A lone tryptophan sits next to the amino terminus of the target, a DUF1488 domain-containing protein from Ancylobacter mangrovi. The binder was an antibody Fv. All structures here were modeled, and every statement about binding is a prediction drawn from a scored model of the interface.

Target sequence: MWIMALMRVSGEPTFDDETTIRFPMRDATTGQDVTCSISAEALRKKFGAGGDPLRAFMAHRVPIELAVSVRYRRDGTGVHLSATDL

Starting design: VH: QVQLQQSGAELARPGASVKLSCKATGYKFKKFFMQWVKQRPGQGMEWIGAITPGTGVTRYTQKFKGKATLTADKSSSTAFMQLRSLASEDSAVYYCAREGSAKPDDDSEYWGQGTTLTVSS VL: QAVVTQESALTTSPGETVTLTCRSSTGAITDYDLVNWVQEKPDHLFTGLIGGTSNRIPGVPARFSGSLIGDKAALTITGAQTEDEAIYFCALEYNNEFVFGGGTKLTVL

Predicted complex (target, then binder):
């Protein structure tokens, strides 16, 4: 059975250049740090987040982390989620 | 050729501990999650947890935290599950299963033959 | 606590298309969920079929497919064969653990 390839870690997410939320994860197999990101546009379009992008990320963190874990399993590198990816 | 060979049937008394083994051959043992599943007759399947043999990182279903301990010995390519404080509800068939890599190296899935544990007074 | 529900039994015939479903007590199963399908044949022979809701495990026949239908996950067997007679389990990842359904016994007459 397939399990989550990325684990949540304690590092705080950041919002860069008013466009992108970056958040740390960890490869469950190697223990290596992996930086993932999601665009504010993707947050707005998929989750209807009209306010603070960081608050929207925290409110929808679980499905976002699942989405990056699935793509990481496929691609093996840090994952960026755009509005078209969701 | 991938094989998961599990240890033989176990008979134990209530309150004892048991250590089940799953020997892996035919692939790079450190690179793949090893999962453990419990099946009681007529009661379906319960996921116990998984281990990454290369790092020792583990995940457990909440109900099995404190009951099960997953370990791996890289030198023998063997995964282990210890069950403690045995009770009648621990009587089951236990399976190890290798899932596909966390990365797209190999998505194949393999199951061991099962180990029957009987806990009786 | 999540409960995963499957049909207890289904009957089909060789060459027919049959769909098995998987429902969660916590709400709709969506593309944010990780659904796995596993086949159990006699003498405890387990085979992984589908990972990540729709990804066929290598070596699994193409007649097996996984999808979402409405609020449920589904396993479809297109052109069932007599060797497909088995028990089929879905498993849903919930809160960092997997919850199995009760299993569907598929009979192929």
């Amino acid at each position: 059975m397939w399990i989550m390839a990325l684990m949540r870690v304690s590092g705080e997410p950041t919002f860069d250049d008013e466009t992108t939320i970056r958040f740390p994860m960890r490869d469950a197999t190697t223990g290596q740090d992996v930086t993932c990101s999601i665009s504010a546009e993707a947050l707005r379009k998929k989750f209807g987040a009209g306010g603070d992008p960081l608050r929207a990320f925290m409110a929808h963190r679980v499905p976002i982390e699942l989405a990056v874990s699935v793509r990481y399993r496929r691609d093996g590198t840090g994952v960026h989620l755009s509005a078209t990816d969701l | 050729q991938v094989q998961l060979q599990q240890s033989g049937a176990e008979l134990a008394r209530p309150g004892a501990s048991v250590k089940l083994s799953c020997k892996a051959t035919g692939y790079k043992f450190k690179k793949f999650f090893m999962q453990w599943v419990k099946q009681r007759p007529g009661q379906g399947m319960e996921w116990i947890g998984a281990i990454t043999p290369g790092t020792g990182v583990t995940r457990y279903t909440q109900k099995f935290k404190g009951k099960a301990t997953l370990t791996a010995d890289k030198s023998s390519s063997t995964a282990f599950m210890q069950l403690r404080s045995l009770a009648s509800e621990d009587s089951a068939v236990y399976y190890c299963a290798r899932e596909g890599s966390a990365k797209p190296d190999d998505d194949s899935e393999y199951w061991g033959q099962g180990t029957t544990l009987t806990v009786s007074s | 606590q999540a409960v995963v529900t499957q049909e207890s039994a289904l009957t089909t015939s060789p060459g027919e298309t049959v769909t098995l479903t998987c429902r969660s007590s916590t709400g709709a199963i969506t593309d944010y969920d990780l659904v796995n399908w596993v086949q159990e044949k006699p003498d405890h022979l387990f085979t992984g079929l589908i990972g990540g809701t729709s990804n066929r495990i290598p070596g699994v026949p193409a007649r097996f497919s996984g999808s979402l239908i409405g609020d449920k996950a589904a396993l479809t067997i297109t052109g069932a064969q007599t060797e497909d007679e088995a028990i089929y389990f879905c498993a849903l990842e919930y809160n960092n653990e997997f919850v199995f359904g009760g299993g569907t016994k598929l009979t192929v007459l």

Numbering is sequential along each chain. Binder residues are marked heavy or light, and unmarked residues belong to the target. Each candidate was built on the best design so far, the incumbent, and compared with it. The starting design had no reliable bound model.

Light I57W, in CDR-L2, was inferior by the score. Neither the isoleucine nor the larger indole gave a dependable complex, so no contacts could explain the difference.

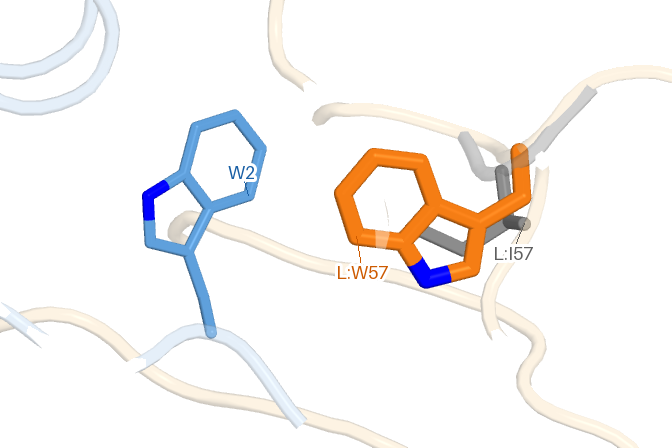
Light I57W near W2, with the old binder laid onto the new pose; old side chains are gray, new ones orange and target residues blue. Throughout, dashed lines are the polar contacts of just the one model drawn; the discussion ignores those that don't recur across predictions.

With light G51Y/N55D/I57F, computed binding went down. This set added aromatic rings and an acid in and beside CDR-L2, but placement remained uncertain and no single substitution could be blamed.

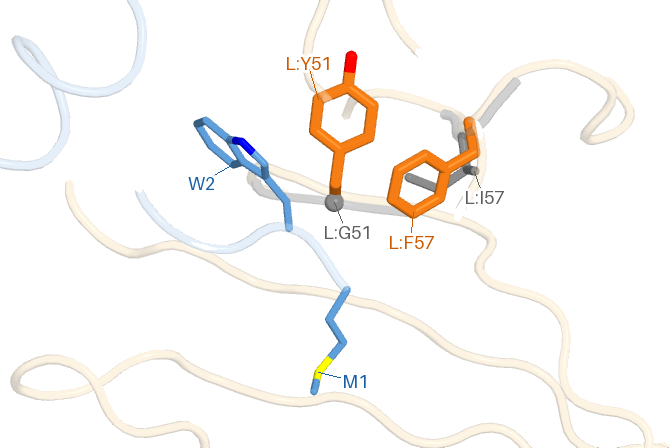
Light I57F and G51Y near M1 and W2, with the old binder laid onto the new pose.

Light Y32L/I57Y/E93Y/F98L was favored by the calculation and became the incumbent. A well-defined complex now appeared. Light L32 in CDR-L1 lay against the helical P63 and A67, and light Y57 hydrogen-bonded to W2. In CDR-L3, light Y93 met M4 and L66, while light L98 covered M1. Exchanging a glutamate for a ring plausibly suited this nonpolar surface, although the gain belonged to the whole set.

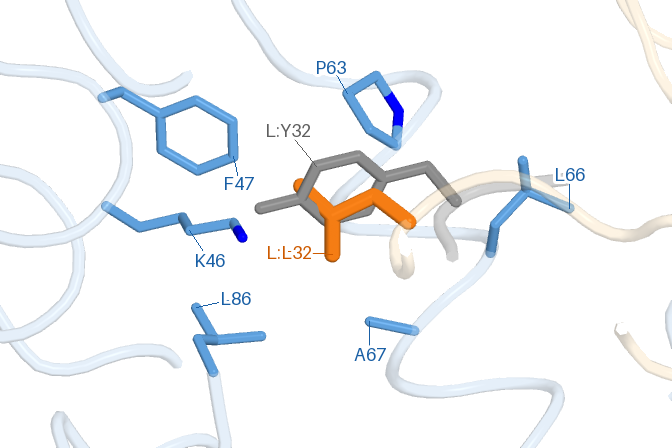
Light Y32L amid K46, F47, P63, L66, A67 and L86.

Heavy T55F, in CDR-H2, left the score essentially level and was not retained. The threonine had hydrogen-bonded to the A28 backbone and rested on T29 and T30. Phenylalanine gave up that bond but spread over R26 and A28 through G31. Elsewhere, heavy Q35 reached I3 and heavy V57 reached A28, while heavy F33 left A5 and light Y57 lost its bond to W2. These gains and losses apparently canceled.

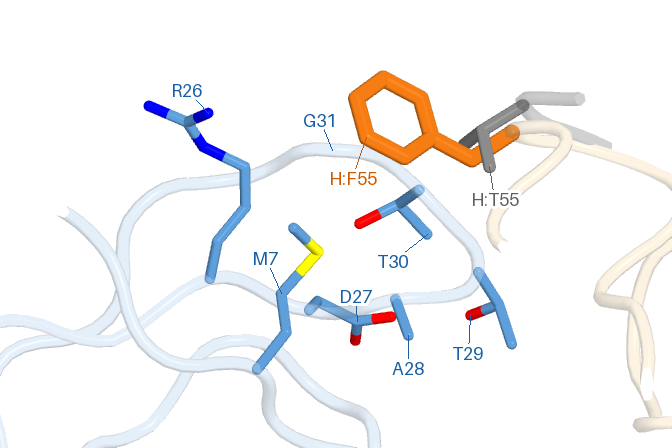
Heavy T55F beside M7 and the stretch from R26 to G31.

The calculation disfavored heavy F33Y/Q35M with light N36Q, all in the CDR1 loops. Heavy F33 had contacted I3, M4, A5 and A28. Heavy Q35 and light N36 had flanked M1, hydrogen-bonding to the backbone of M1 and W2, respectively. The candidate could not be placed reliably. Methionine lacks the amide of glutamine, and a longer amide may miss its partner, so either change could have loosened the hold on the terminus.

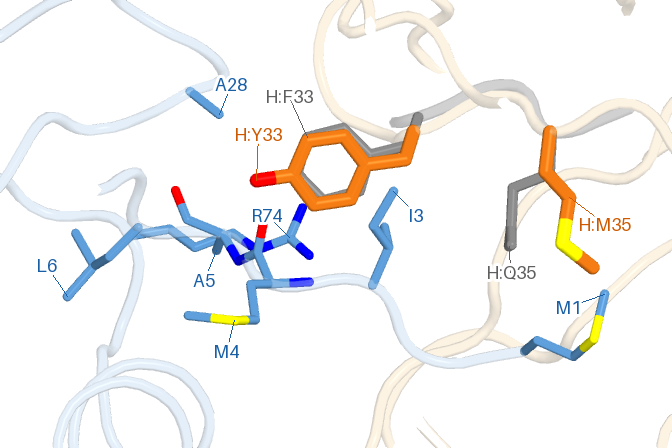
Heavy F33Y/Q35M laid onto the earlier design's pose, with M1, I3, M4, A5, L6, A28 and R74.

Computed binding fell sharply with light G51L. This framework glycine had only grazed W2, and leucine left no credible complex. The position probably offered little room for a side chain.

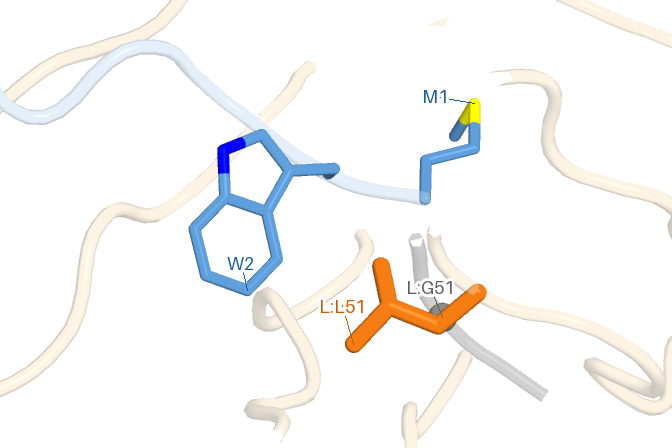
Light G51L near M1 and W2.

Heavy F33L/T52V/A102T was inferior by the score. In the incumbent, heavy F33 bridged the terminal loop and A28, heavy T52 in CDR-H2 lay on A28 and T29, and heavy A102 in CDR-H3 touched W2. No dependable placement survived. Loss of the ring or crowding of W2 might have been responsible, but the effects were not separated.

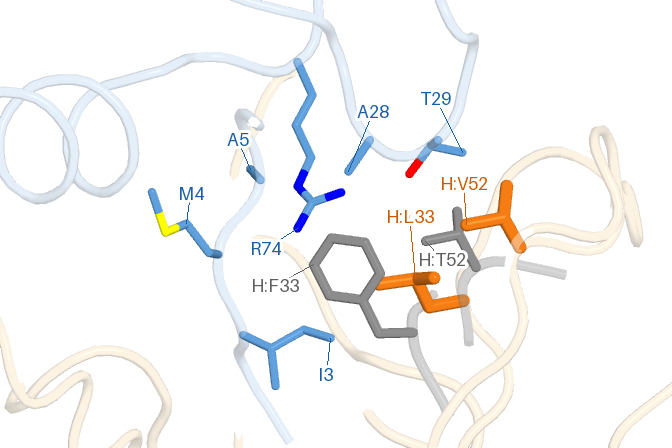
Heavy F33L/T52V with I3, M4, A5, A28, T29 and R74.

Light Y57R lowered computed binding. The tyrosine had hydrogen-bonded to W2, whereas arginine left the complex ill-defined. Because the heavy T55F candidate had lost that bond at no net cost, the missing ring or the added charge may have mattered more.

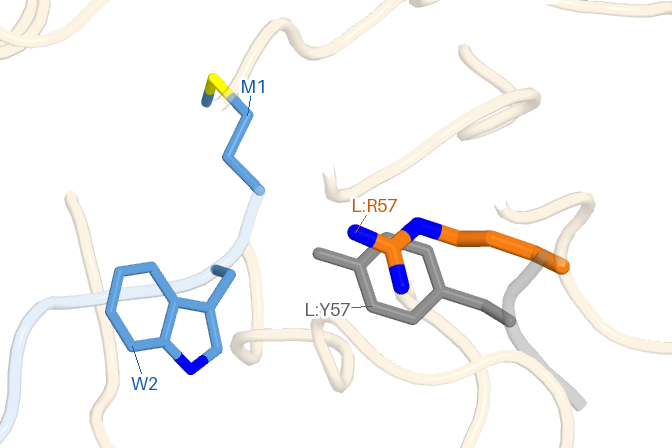
Light Y57R near M1 and W2.

Heavy E99M, in CDR-H3, was strongly disfavored by the calculation. The glutamate had formed a salt bridge with R74, and methionine gave no trustworthy bound model. As the two side chains are of similar length, the charge was probably what counted opposite this basic end of the helix.

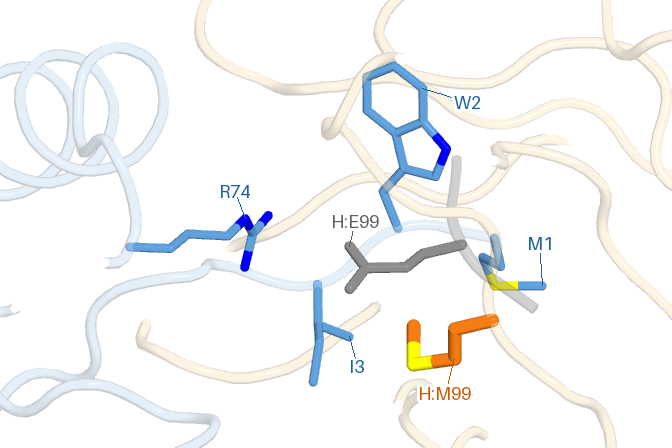
Heavy E99M with M1, W2, I3 and R74.

Light D31Q/G52P/Y57F/Y93L proved far inferior by the score, and the binder could no longer be positioned with confidence. Light D31 had lacked a stable partner and light G52 had only brushed W2, though proline could have strained CDR-L2. The set also removed the hydroxyl of light Y57 and the ring that light Y93 laid on M4 and L66, leaving several possible causes.

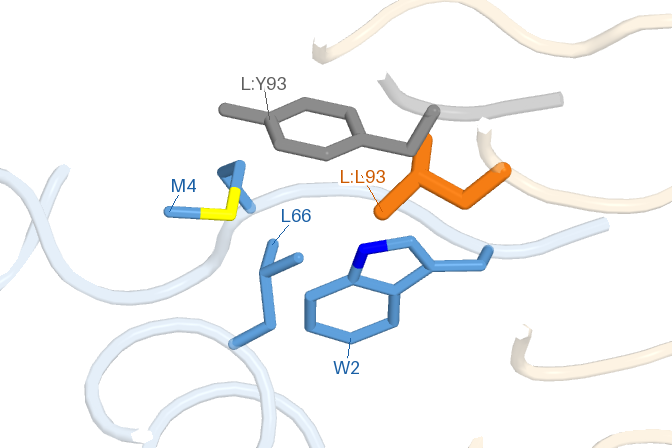
Light Y93L with W2, M4 and L66.

For heavy P104E, in CDR-H3, computed binding went down. Proline had rested against R73, but glutamate made only glancing contact and formed no salt bridge. An acid near an arginine was evidently not enough, perhaps because it could not adopt a pairing geometry.

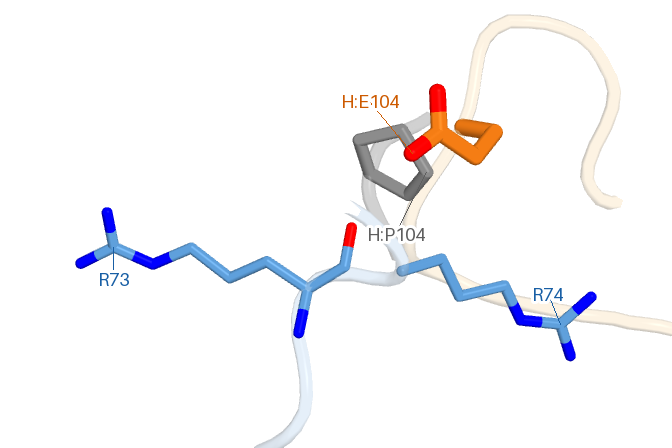
Heavy P104E near R73 and R74, with the old binder laid onto the new pose.

Heavy T55R was disfavored as well. The hydrogen bond to the A28 backbone and the contacts with T29 and T30 gave way to an uncertain complex. Phenylalanine had been tolerated here, so bulk alone was an unlikely cause; a flexible cation may have suited this loop near R26 poorly.

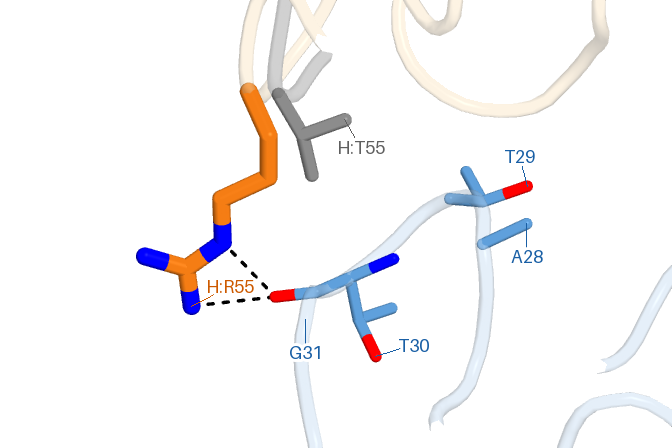
Heavy T55R beside A28, T29, T30 and G31.

Heavy S101K/P104R with light S54D was superior by the score and was carried forward. In CDR-L2, light S54 had had no lasting partner, whereas light D54 formed a salt bridge with R74. Heavy K101 skimmed W2, as the serine had, and also R73. Heavy R104 gave up the proline's contact with R73, and heavy F33 lost A5. The new ion pair was the likeliest source of the gain, though it was not tested alone.

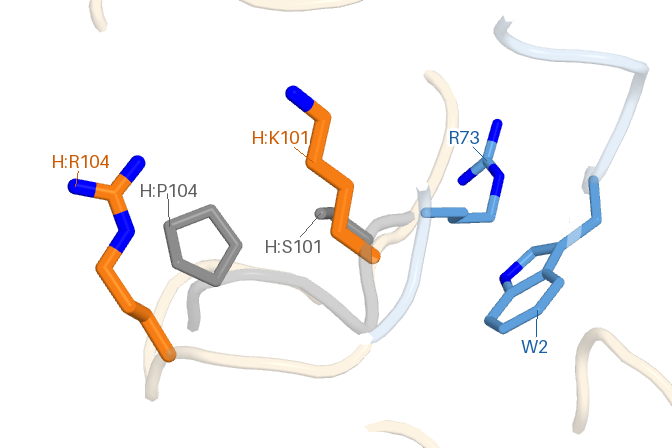
Heavy P104R/S101K near W2 and R73, with the old binder laid onto the new pose.

Computed binding rose markedly with heavy T52A, which became the incumbent. Threonine had contacted A28 and T29; alanine kept only T29, which heavy F33 now also reached. Heavy K101 came close to the like-charged R73. These contacts hardly explained so large a gain. Removing a branched side chain may have let the target loop settle closer, consistent with the similarly branched valine having appeared in a disfavored set.

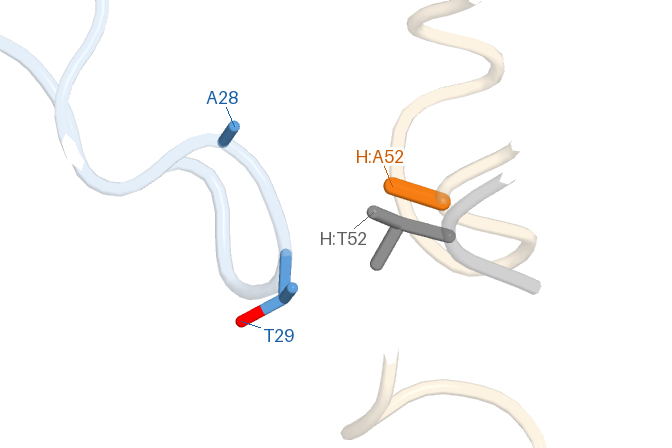
Heavy T52A beside A28 and T29.

The calculation strongly disfavored heavy F33S/G54R/R59K with light G51F, and the binder shifted on the target. Heavy S33 traded the ring's packing on I3, A28 and T29 for contact with M4 and a hydrogen bond to T29. In CDR-H2, heavy R54 bonded to the T30 backbone, where glycine had merely brushed T29. Heavy K59 stayed on M4 but lost the arginine's bond to its backbone and approached the like-charged R73. Light F51 found no stable partner. Although light Y57 gained a bond to the M1 backbone, heavy Q35 lost its own, and heavy A52 and heavy T55 left T29. The new polar contacts apparently could not replace the old fit.

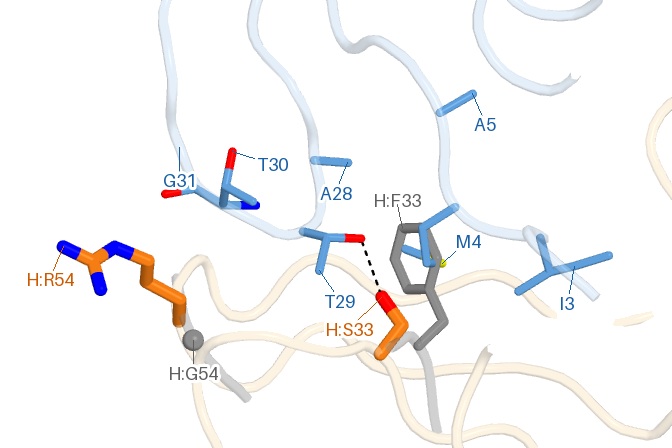
Heavy F33S/G54R with I3, M4, A5 and the stretch from A28 to G31.

Heavy G54A/K101R with light N36F/Y93W sent computed binding steeply down, again with a displaced binder. Heavy A54 pressed more fully on T29, heavy R101 lay against the like-charged R74 instead of near R73, and light W93 kept the tyrosine's partners I3, M4 and L66. Light F36 touched I3 but lost the asparagine's packing on M1 and W2 and its bond to the W2 backbone. Heavy Q35 also released M1, heavy W47 moved from I3 to M4, and heavy F33 reached M4. A regained salt bridge between heavy E99 and R74 did not compensate, which suggested that the grip on the terminus mattered more.

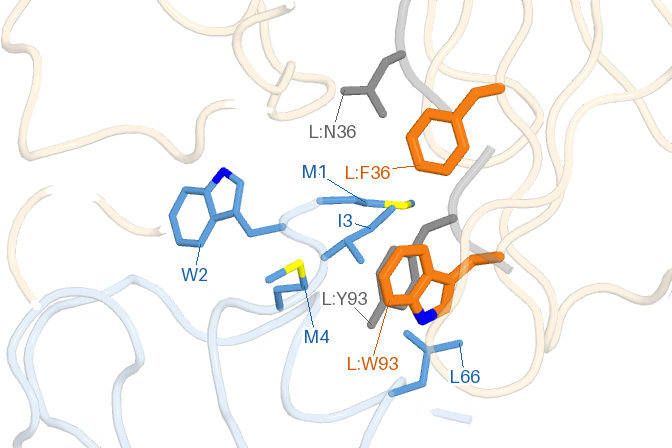
Light Y93W/N36F with M1, W2, I3, M4 and L66.

The best design overall combined heavy T52A/S101K/P104R with light Y32L/S54D/I57Y/E93Y/F98L. It was far superior to the start by the score, and its interface was predicted with confidence.

Final design: VH: QVQLQQSGAELARPGASVKLSCKATGYKFKKFFMQWVKQRPGQGMEWIGAIAPGTGVTRYTQKFKGKATLTADKSSSTAFMQLRSLASEDSAVYYCAREGKAKRDDDSEYWGQGTTLTVSS VL: QAVVTQESALTTSPGETVTLTCRSSTGAITDLDLVNWVQEKPDHLFTGLIGGTDNRYPGVPARFSGSLIGDKAALTITGAQTEDEAIYFCALYYNNELVFGGGTKLTVL

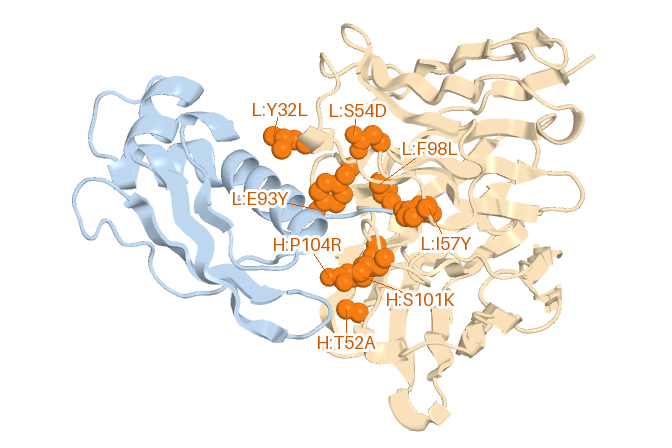
The final complex, with the target in pale blue, the binder in pale orange and side chains that differ from the start as orange spheres.

Taken together, the predictions favored a binder that enclosed the target's M1 through M4 between its two chains. Nonpolar side chains covered this segment, including heavy F33, W47 and W111 and light L34, Y93, L98 and F100. Polar ones held its backbone, namely heavy Q35, R59 and E109 and light N36. W2 also lay against heavy A102 and hydrogen-bonded to light Y57. On the helix, the preferred design placed light L32 and Y93 against the nonpolar L66 and A67 patch, with acids at heavy 99 and light 54 paired to R73 and R74, respectively. The A28 to T30 loop was best met by a small residue at heavy 52, with threonine or phenylalanine at heavy 55.

The calculation argued against bulk at light 51, arginine at heavy 55 or light 57, glutamate at heavy 104, and loss of the acid at heavy 99. Replacing heavy F33, heavy Q35 or light N36 also accompanied poorer predicted binding, although only in combinations that left their separate roles uncertain.